The target is an ASCH domain-containing protein from Methanothrix, and the binder is a 74-residue minibinder.

Target sequence: MPADQRMECAKTLSEHPLFPLLVRAALRARVSRMQPGEVFQFEGEEIYVEEDERSRSVVVQLVLSEERLIEMFRSAAGATGIPDARSSLGDILDLARDEIRRRYGIELVLRRGVARAEAVAYKIERWSWRDGPL
Starting binder sequence: MDKFLIEHYAFPAQFVQNGKEVSLEEIEEKLKEATEFYKKSPEGTLNRKMAKYLIEDFNLMIKKKKEYLKEKAQ

The predicted pose of the binder on its target:
């Protein structure tokens, strides 16, 4: 896939409404004080609540298959076939990652060959009496 | 999606990263802004739908903030 087309796909991906949906899910997990290991349905999406030990946070995650990711930017892929879009997927994700982080605080992570979108719901603090529901 | 919506959906995530409490007045201001955007958005558009969801989210935040402030004062 040409470099200018990869950039357009990354822009289309970064503007997808799924990312604001994940921010909304993070809000719900925060105000309900959801715990790691919980799974919930939100607006037709399956949301996983997990602990991020590195940042000491509870996060919400969406699991994003390659097929789902390609569909999210397919309109910008034009006449490019699915095999070519799949081969460029890593580069497209790399291009989109910083914009999605900048806009929403969402991290796109690759874990065991599976892409995940991750948003912080709340921070785990030993004495977080100051950390109210908001 | 309109830049207004992107910015207002990012608001909850930003205060968590900074570790600061969000004031009730600030949430109420965001709700007012979202309500005005909703009124301007044409029926049946994505902008209108997303603004409605944003209003619901800010109302939830206000409810929870009020509950917290009441408990803290006791």
């Amino acid at each position: 896939m040409p470099a200018d087309q990869r950039m357009e796909c990354a822009k289309t991906l970064s503007e997808h409404p799924l990312f604001p949906l994940l921010v909304r899910a993070a809000l719900r997990a925060r105000v309900s004080r959801m715990q790691p290991g919980e799974v919930f349905q939100f607006e037709g999406e399956e949301i996983y609540v997990e602990e991020d030990e590195r940042s000491r946070s509870v996060v919400v995650q969406l699991v994003l298959s390659e097929e789902r990711l390609i569909e999210m930017f397919r309109s910008a892929a034009g006449a490019t076939g699915i095999p070519d879009a799949r081969s460029s997927l890593g580069d497209i994700l790399d291009l989109a990652r910083d914009e999605i982080r900048r806009r929403y605080g969402i991290e796109l992570v690759l874990r065991r060959g599976v892409a995940r979108a991750e948003a912080v719901a709340y921070k785990i603090e030993r004495w977080s009496w100051r950390d109210g529901p908001l | 999606m309109d830049k207004f919506l992107i910015e207002h959906y990012a608001f909850p995530a930003q205060f968590v990263q900074n570790g600061k409490e969000v004031s009730l007045e600030e949430i109420e201001e965001k709700l007012k802004e979202a309500t005005e955007f909703y009124k301007k958005s044409p029926e049946g558009t994505l902008n209108r739908k997303m603004a409605k969801y944003l209003i619901e989210d800010f109302n939830l935040m206000i409810k929870k903030k009020k509950e917290y402030l009441k408990e803290k004062a006791q």

Nothing here was measured at the bench: the structures and the binding effects are all computational predictions.

The first variant carried L60Y, in the binder's third helix. L60Y was predicted to weaken binding, and by a wide margin. In the starting design, which was the current lead at this point, Leu60 sat against Arg28 and Val31 of the target. With tyrosine there, the model gave no placement of the binder that could be trusted, so no replacement contacts can be read. My inference is that the bulkier, more polar ring suited this spot less well than leucine. The starting design stayed the lead.

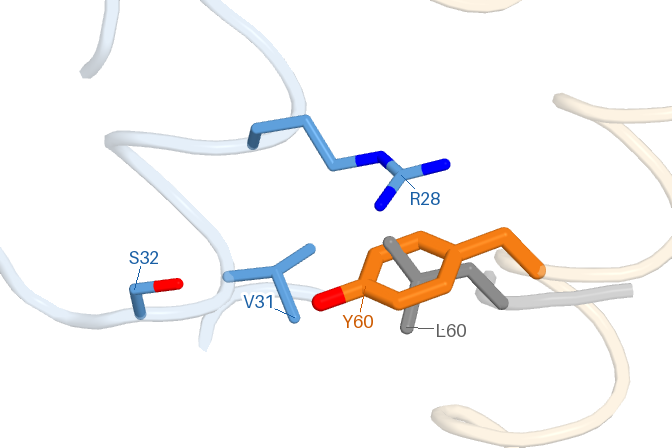
L60Y on the binder, with the old side chain in gray, the new one in orange and target residues Arg28, Val31 and Ser32 in blue. Here and below, any dashes link polar atoms that lie close in one sampled model; the text goes by what most predictions agree on, which may be fewer bonds.

The next variant carried K64Y, one helical turn further along the same helix. Applied to the current lead, K64Y was predicted to disfavor binding strongly. Lys64 had been lying against target Val31, and once it became tyrosine the predicted complex lost its defined arrangement. The mutation removed a positive charge and added an aromatic ring, but the contacts don't show which of those mattered. The lead was unchanged.

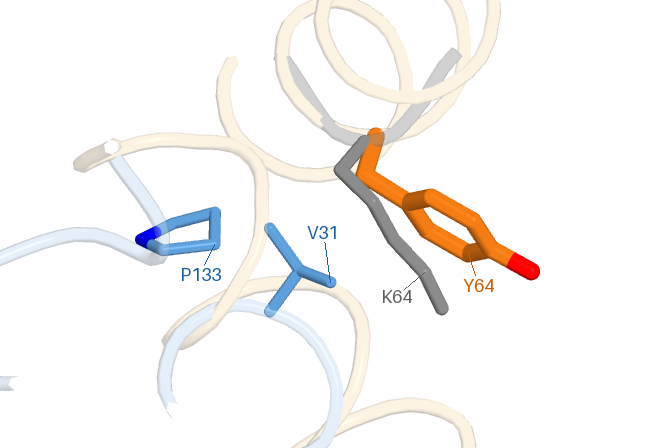
K64Y on the binder, laid onto the earlier design's pose, with target residues Val31 and Pro133.

Then came D57V, also in helix 3. In the D57V variant, predicted recognition of the target was much poorer than in the current lead. Asp57 had been doing two jobs: touching Arg24 and Leu27 of the target, and forming salt bridges with Arg24 and Arg28. Valine is uncharged, so it can't make those salt bridges, and that loss probably contributed. The model found no reliable pose for this variant, and the lead stayed put.

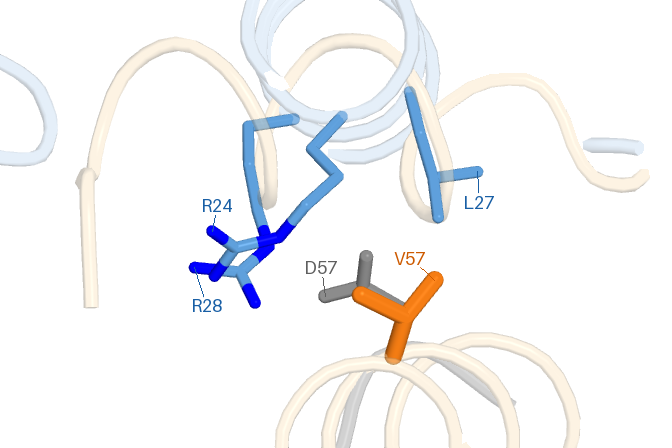
D57V on the binder, laid onto the earlier design's pose, with target residues Arg24, Leu27 and Arg28.

The same position was then tried as D57R. When D57R was introduced into the current lead, predicted binding declined sharply. This time the negative charge was replaced by a positive one, opposite the same two target arginines. Repulsion between like charges is the likely reason, though the variant had no dependable pose in which to see it. Asp57 was kept.

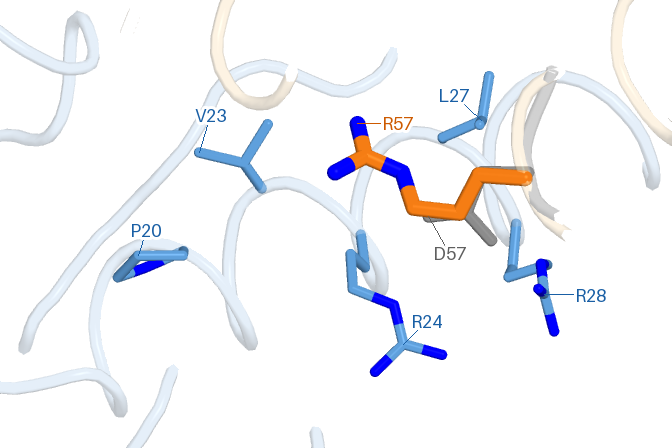
D57R on the binder, laid onto the earlier design's pose, with target residues Pro20, Val23, Arg24, Leu27 and Arg28.

The next variant combined two mutations, M1L at the binder's N-terminus and A10E in its first helix. Engineered into the current lead, the pair was predicted to loosen binding to the target by a large amount. Met1 had made only light contact with target Pro17 and Pro20, and Ala10 had been similarly light against Arg103 and Tyr104. The binder's predicted position became unreliable. Since the mutations came together, the drop can't be pinned on either one, and those faint contacts don't account for its size. The lead did not change.

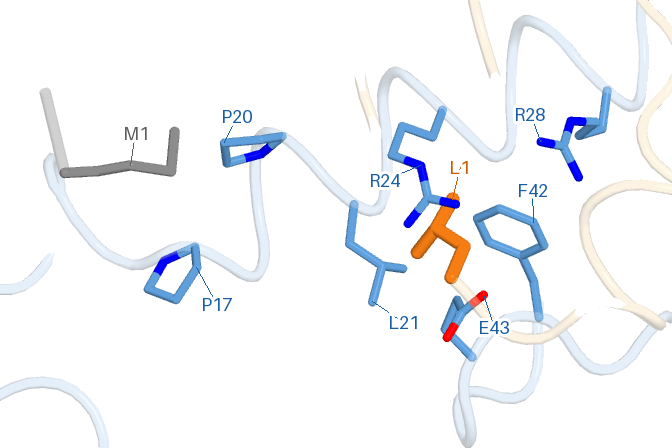
M1L on the binder, laid onto the earlier design's pose, with target residues Pro17, Pro20, Leu21, Arg24, Arg28, Phe42 and Glu43.

Ala10 was then changed alone, as A10G. Relative to the current lead, predicted binding deteriorated badly. The mutation takes away just one methyl group, from a residue that only grazed target Arg103 and Tyr104, yet no trustworthy pose remained. Glycine makes helices more flexible, which may be part of it, but the contacts themselves don't explain so large a loss. Alanine stayed.

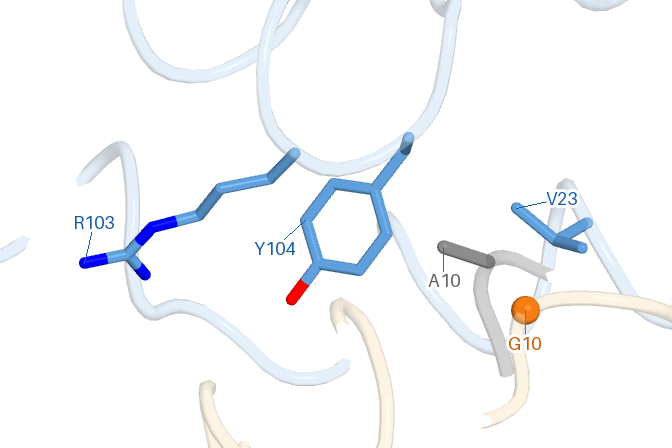
A10G on the binder, laid onto the earlier design's pose, with target residues Val23, Arg103 and Tyr104.

The next variant carried Y9F, in helix 1. Y9F was predicted to improve binding. Tyr9 had rested against Pro20 and Arg24 of the target; Phe9 kept both and also reached Tyr104. Elsewhere, binder Met50 came up against Pro17 and Pro20, and the side chain of binder Tyr68 gained a hydrogen bond to the backbone of target Arg130. On the other side of the ledger, binder Tyr53 lost its contact and hydrogen bond with target Glu43. The extra aromatic contact with Tyr104 may have helped. This variant became the current lead.

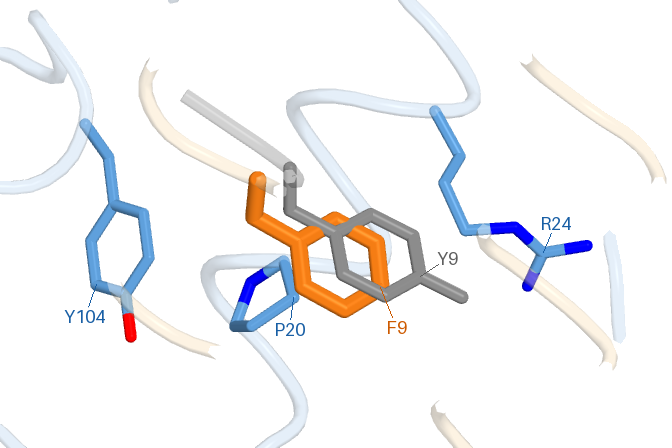
Y9F on the binder, with target residues Pro20, Arg24 and Tyr104.

The following variant paired F9Y, which put the original tyrosine back, with F15W, further along helix 1. Applied to the current lead, the pair was predicted to favor binding. Tyr9 gave up the Tyr104 contact but held Pro20 and Arg24. At position 15, phenylalanine had touched Arg30 and Leu134, while tryptophan touched Leu27, Pro133 and Leu134. The larger aromatic surface against those nonpolar residues is a plausible benefit, but the two mutations weren't separated. Binder Ile6 also gained a contact with Glu15 and a hydrogen bond from its backbone to Tyr104, and Tyr53 recovered its hydrogen bond to Glu43. Against that, Asp57 and Glu56 of the binder both lost salt bridges with Arg24. This became the new lead, with Tyr9 and Trp15.

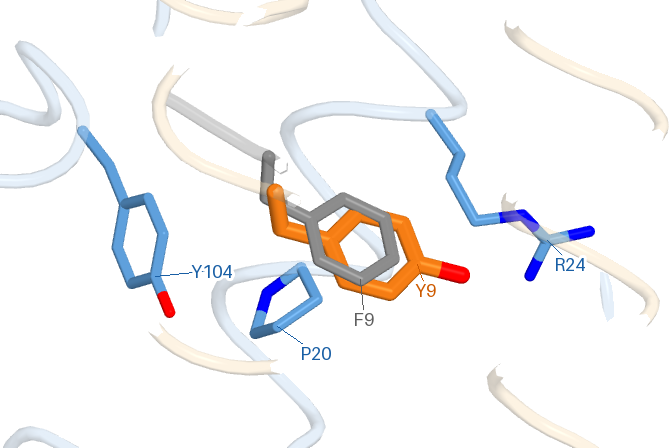
F9Y on the binder, with target residues Pro20, Arg24 and Tyr104.

Next was L46F, in helix 3. In the L46F variant, predicted recognition of the target was far poorer than in the current lead. Position 46 brushed target Pro17 both before and after, so its own contact says little. The differences were elsewhere: Ile6 lost its backbone hydrogen bond to Tyr104, Ala13 lost touch with Tyr104, and Leu60 came away from Val31, while Asp57 regained a salt bridge with Arg24. Phenylalanine's extra bulk may have disturbed the fit. Leu46 was retained.

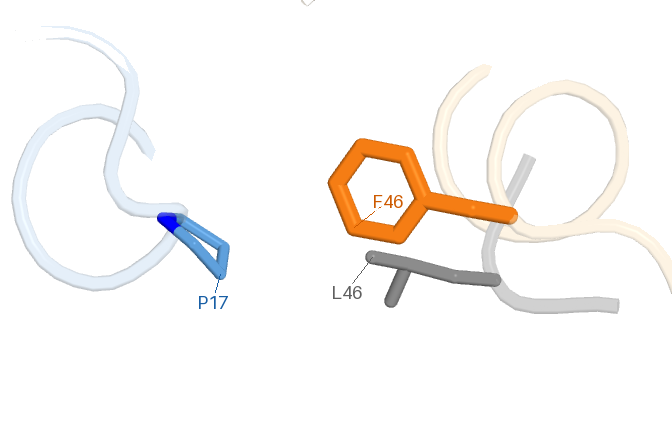
L46F on the binder, with target residue Pro17.

K65N followed, also in helix 3. When K65N was introduced into the current lead, predicted binding declined steeply. Lys65 had only skimmed target Leu134. Asparagine is shorter and uncharged, and the model couldn't place this variant with any assurance. A contact that slight doesn't explain the size of the drop, so I'd leave the cause open. The lead stayed as it was.

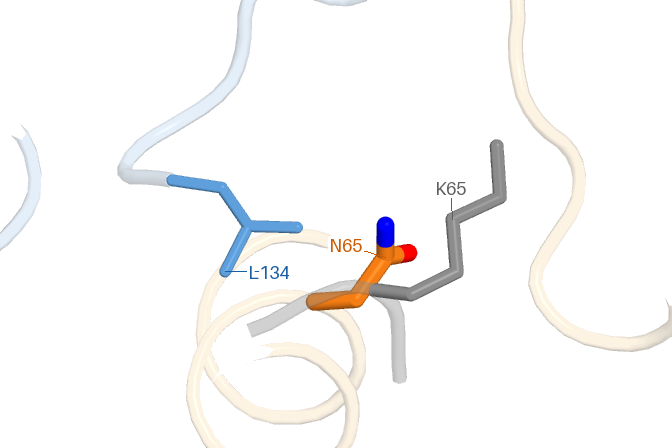
K65N on the binder, with target residue Leu134.

The next variant carried G19Y, in the loop after helix 1. Engineered into the current lead, G19Y was predicted to loosen binding to the target greatly. Neither glycine nor tyrosine made a lasting contact with the target here, but the whole binder shifted. Tyr9 moved off Arg24 and onto Val23, Gln17 lost Gly105, and Leu60 lost Leu27. Met1 gained Pro20, and Glu56 gained a salt bridge with Arg28. A bulky side chain where there had been none may have forced the shift. Gly19 remained.

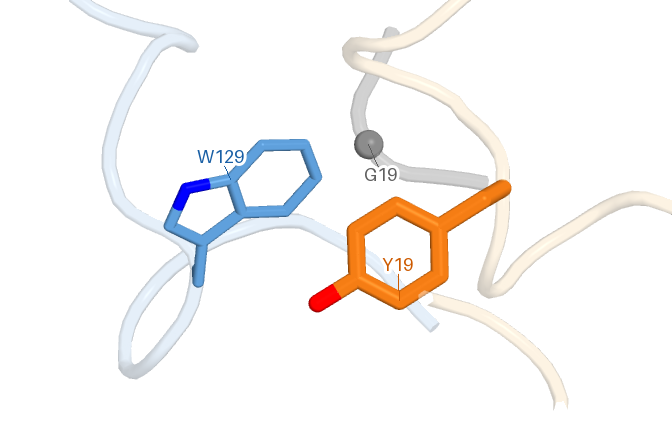
G19Y on the binder, with the old binder laid onto the new pose, and target residue Trp129.

Then I6N, near the start of helix 1. Relative to the current lead, predicted binding deteriorated by a wide margin. Ile6 had sat against Glu15 and Arg103 of the target, with its backbone hydrogen-bonded to Tyr104. Asparagine swaps a greasy side chain for a smaller polar one, and that loss of nonpolar surface is the likeliest culprit. No credible pose came out of the model, and isoleucine was kept.

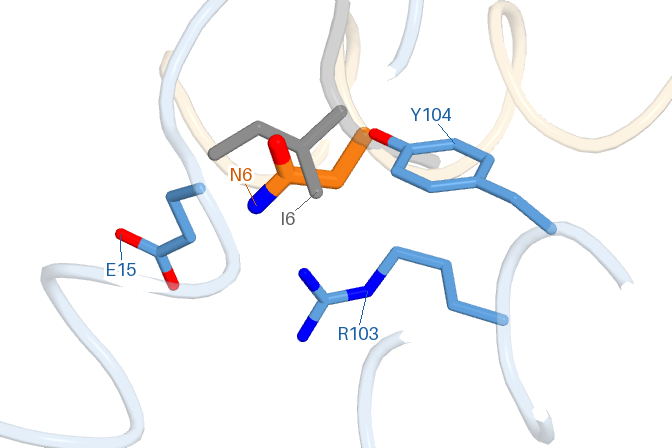
I6N on the binder, laid onto the earlier design's pose, with target residues Glu15, Arg103 and Tyr104.

The next variant joined I6Q with Y9F, both in helix 1. The pair was predicted to weaken binding severely. Before the change, Ile6 had the contacts just described and Tyr9 lay on Pro20 and Arg24; afterwards neither residue could be placed reliably. Glutamine, like asparagine, is polar, which may be why this failed too. Still, the pair was never split in this background, so Y9F can't be cleared or blamed. The lead held.

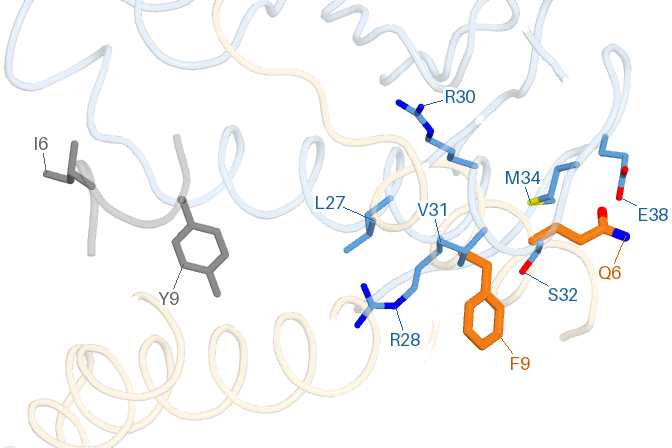
I6Q and Y9F on the binder, laid onto the earlier design's pose, with target residues Leu27, Arg28, Arg30, Val31, Ser32, Met34 and Glu38.

Position 65 came up again as K65Y. Applied to the current lead, K65Y was predicted to disfavor binding strongly. Locally it looked like a gain, since Tyr65 pressed against Pro133 and Leu134 where lysine had hardly met the target. But the binder shifted, and Ile6 lost its backbone hydrogen bond to Tyr104. The new ring's bulk may have cost more in overall fit than it earned in contact. Lys65 stayed.

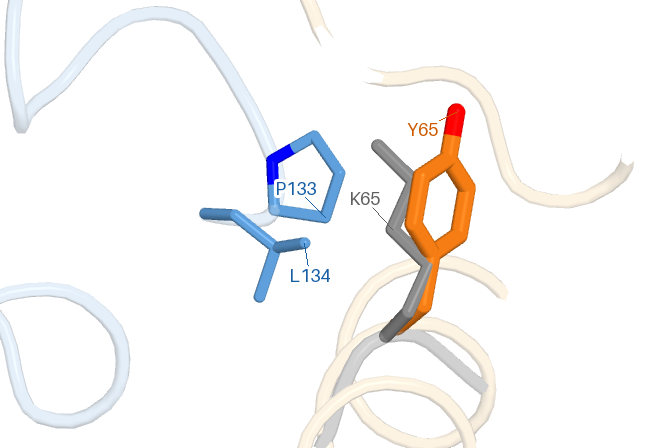
K65Y on the binder, with the old binder laid onto the new pose, and target residues Pro133 and Leu134.

The next variant carried P12L, in helix 1. In the P12L variant, predicted recognition of the target was improved over the current lead. Proline had touched target Val23, and leucine did the same. Met1 gained Pro20 and Asp57 regained its salt bridge with Arg24, although Ile6 lost its backbone hydrogen bond to Tyr104. Leucine is nonpolar, so it suits Val23, and the restored salt bridge may have added to that. This variant became the current lead.

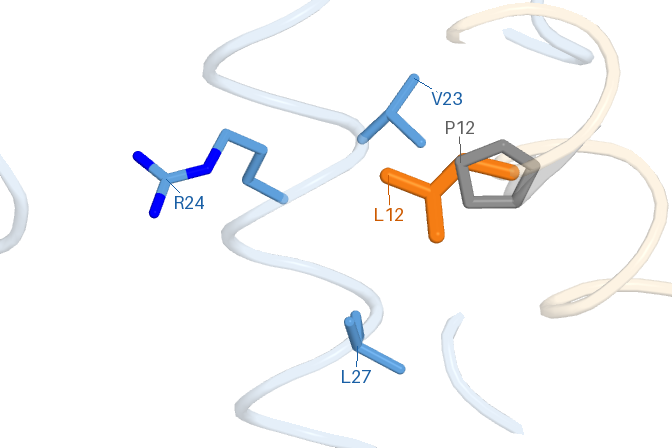
P12L on the binder, with target residues Val23, Arg24 and Leu27.

After that came M1L together with Y53R, the latter in helix 3. When the pair was introduced into the current lead, predicted binding declined. Met1 had been against Pro17 and Pro20; Leu1 touched Glu15 instead. Tyr53 had contacted Arg24 and Glu43, with a hydrogen bond to Glu43. Arg53 formed a salt bridge with Glu43 but put a positive charge close to Arg24, which may have offset the gain. The two effects can't be separated, and the lead was not replaced.

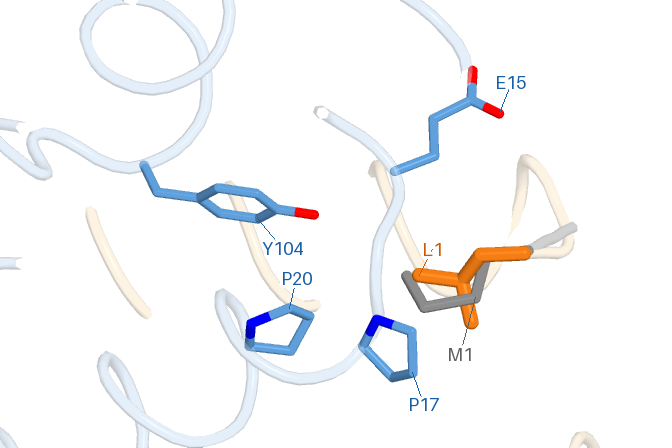
M1L on the binder, with target residues Glu15, Pro17, Pro20 and Tyr104.

V16M was next, in helix 1. Engineered into the current lead, V16M was predicted to preserve binding to the target at about the same level. Val16 touched Ala26 and Leu27, and its backbone hydrogen-bonded to Arg30. Met16 kept all of that and added side-chain contact with Arg30. Leu46 also gained Pro17, while Met50 lost both Pro17 and Pro20. Both side chains are nonpolar, which fits the even result. With no clear gain, Val16 stayed in the lead.

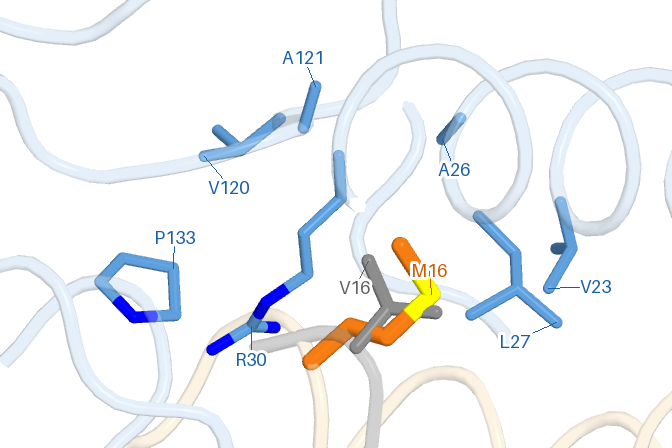
V16M on the binder, with target residues Val23, Ala26, Leu27, Arg30, Val120, Ala121 and Pro133.

The next variant carried L60W and K65L, both in helix 3. Relative to the current lead, binding was predicted to deteriorate. Leu60 had touched Leu27, Arg28 and Val31, and Trp60 kept only Val31. Lys65 had lightly met Pro133 and Leu134, and Leu65 had no lasting contact. Tryptophan's size may have been a poor match for leucine's place, but the pair wasn't split. The lead stayed.

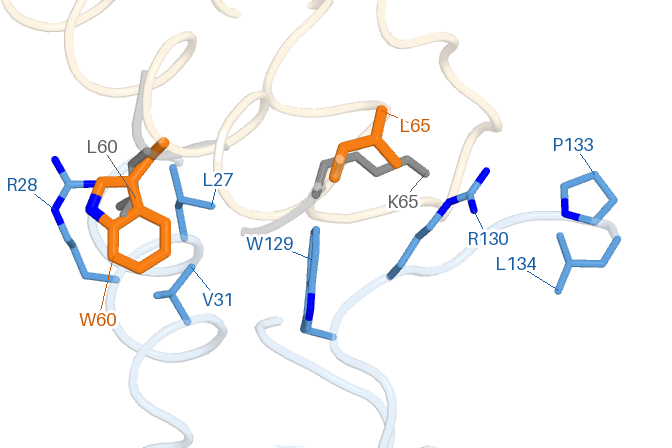
L60W and K65L on the binder, with target residues Leu27, Arg28, Val31, Trp129, Arg130, Pro133 and Leu134.

That was the last variant, so the overall best was the P12L design. It differs from the start by P12L and F15W, with Tyr9 back to the original residue, and its predicted binding was far better than the starting design's.

Final binder sequence: MDKFLIEHYAFLAQWVQNGKEVSLEEIEEKLKEATEFYKKSPEGTLNRKMAKYLIEDFNLMIKKKKEYLKEKAQ

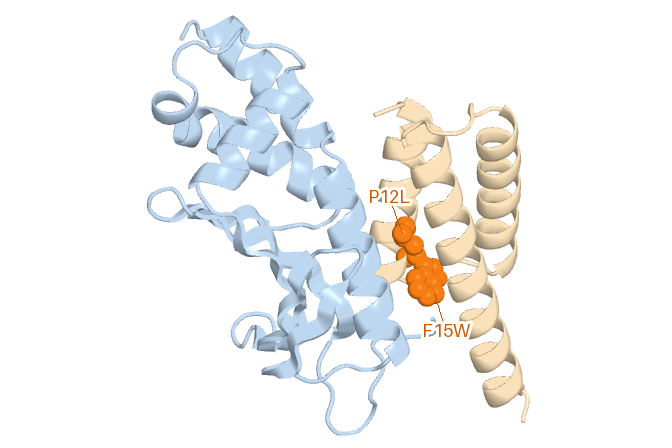
The whole final complex, with the target in pale blue, the binder in pale orange, and the side chains that differ from the start (Leu12 and Trp15) as orange spheres.

As for what this target wants, the predictions favor an acid at position 57, facing Arg24 and Arg28: both an uncharged and a positive replacement were much worse. They favor a nonpolar residue at 6, beside Glu15 and Arg103, since asparagine failed alone and glutamine failed in a pair. Leucine looks best at 60, against Leu27, Arg28 and Val31; tyrosine failed there, and tryptophan did worse alongside K65L. Position 12 favors leucine over proline next to Val23, and position 16 accepts either valine or methionine by Ala26 and Leu27.

An aromatic belongs at 9, by Pro20 and Arg24, but the choice between tyrosine and phenylalanine depends on background and remains unsettled. Tryptophan at 15, facing Leu27 and Leu134, is promising, though its benefit was never isolated from F9Y. Tyrosine at 53 pairs well with Glu43, and arginine there is doubtful, having been tried only with M1L.

The predictions also advise against disturbing residues that hardly touch the target. Ala10, Gly19, Leu46, and Lys65 all gave large predicted losses when changed alone, as did Lys64, which does make contact. K65Y is the one to remember: it gained contacts and still came out much worse, so adding local contact is no substitute for keeping the whole binder in place.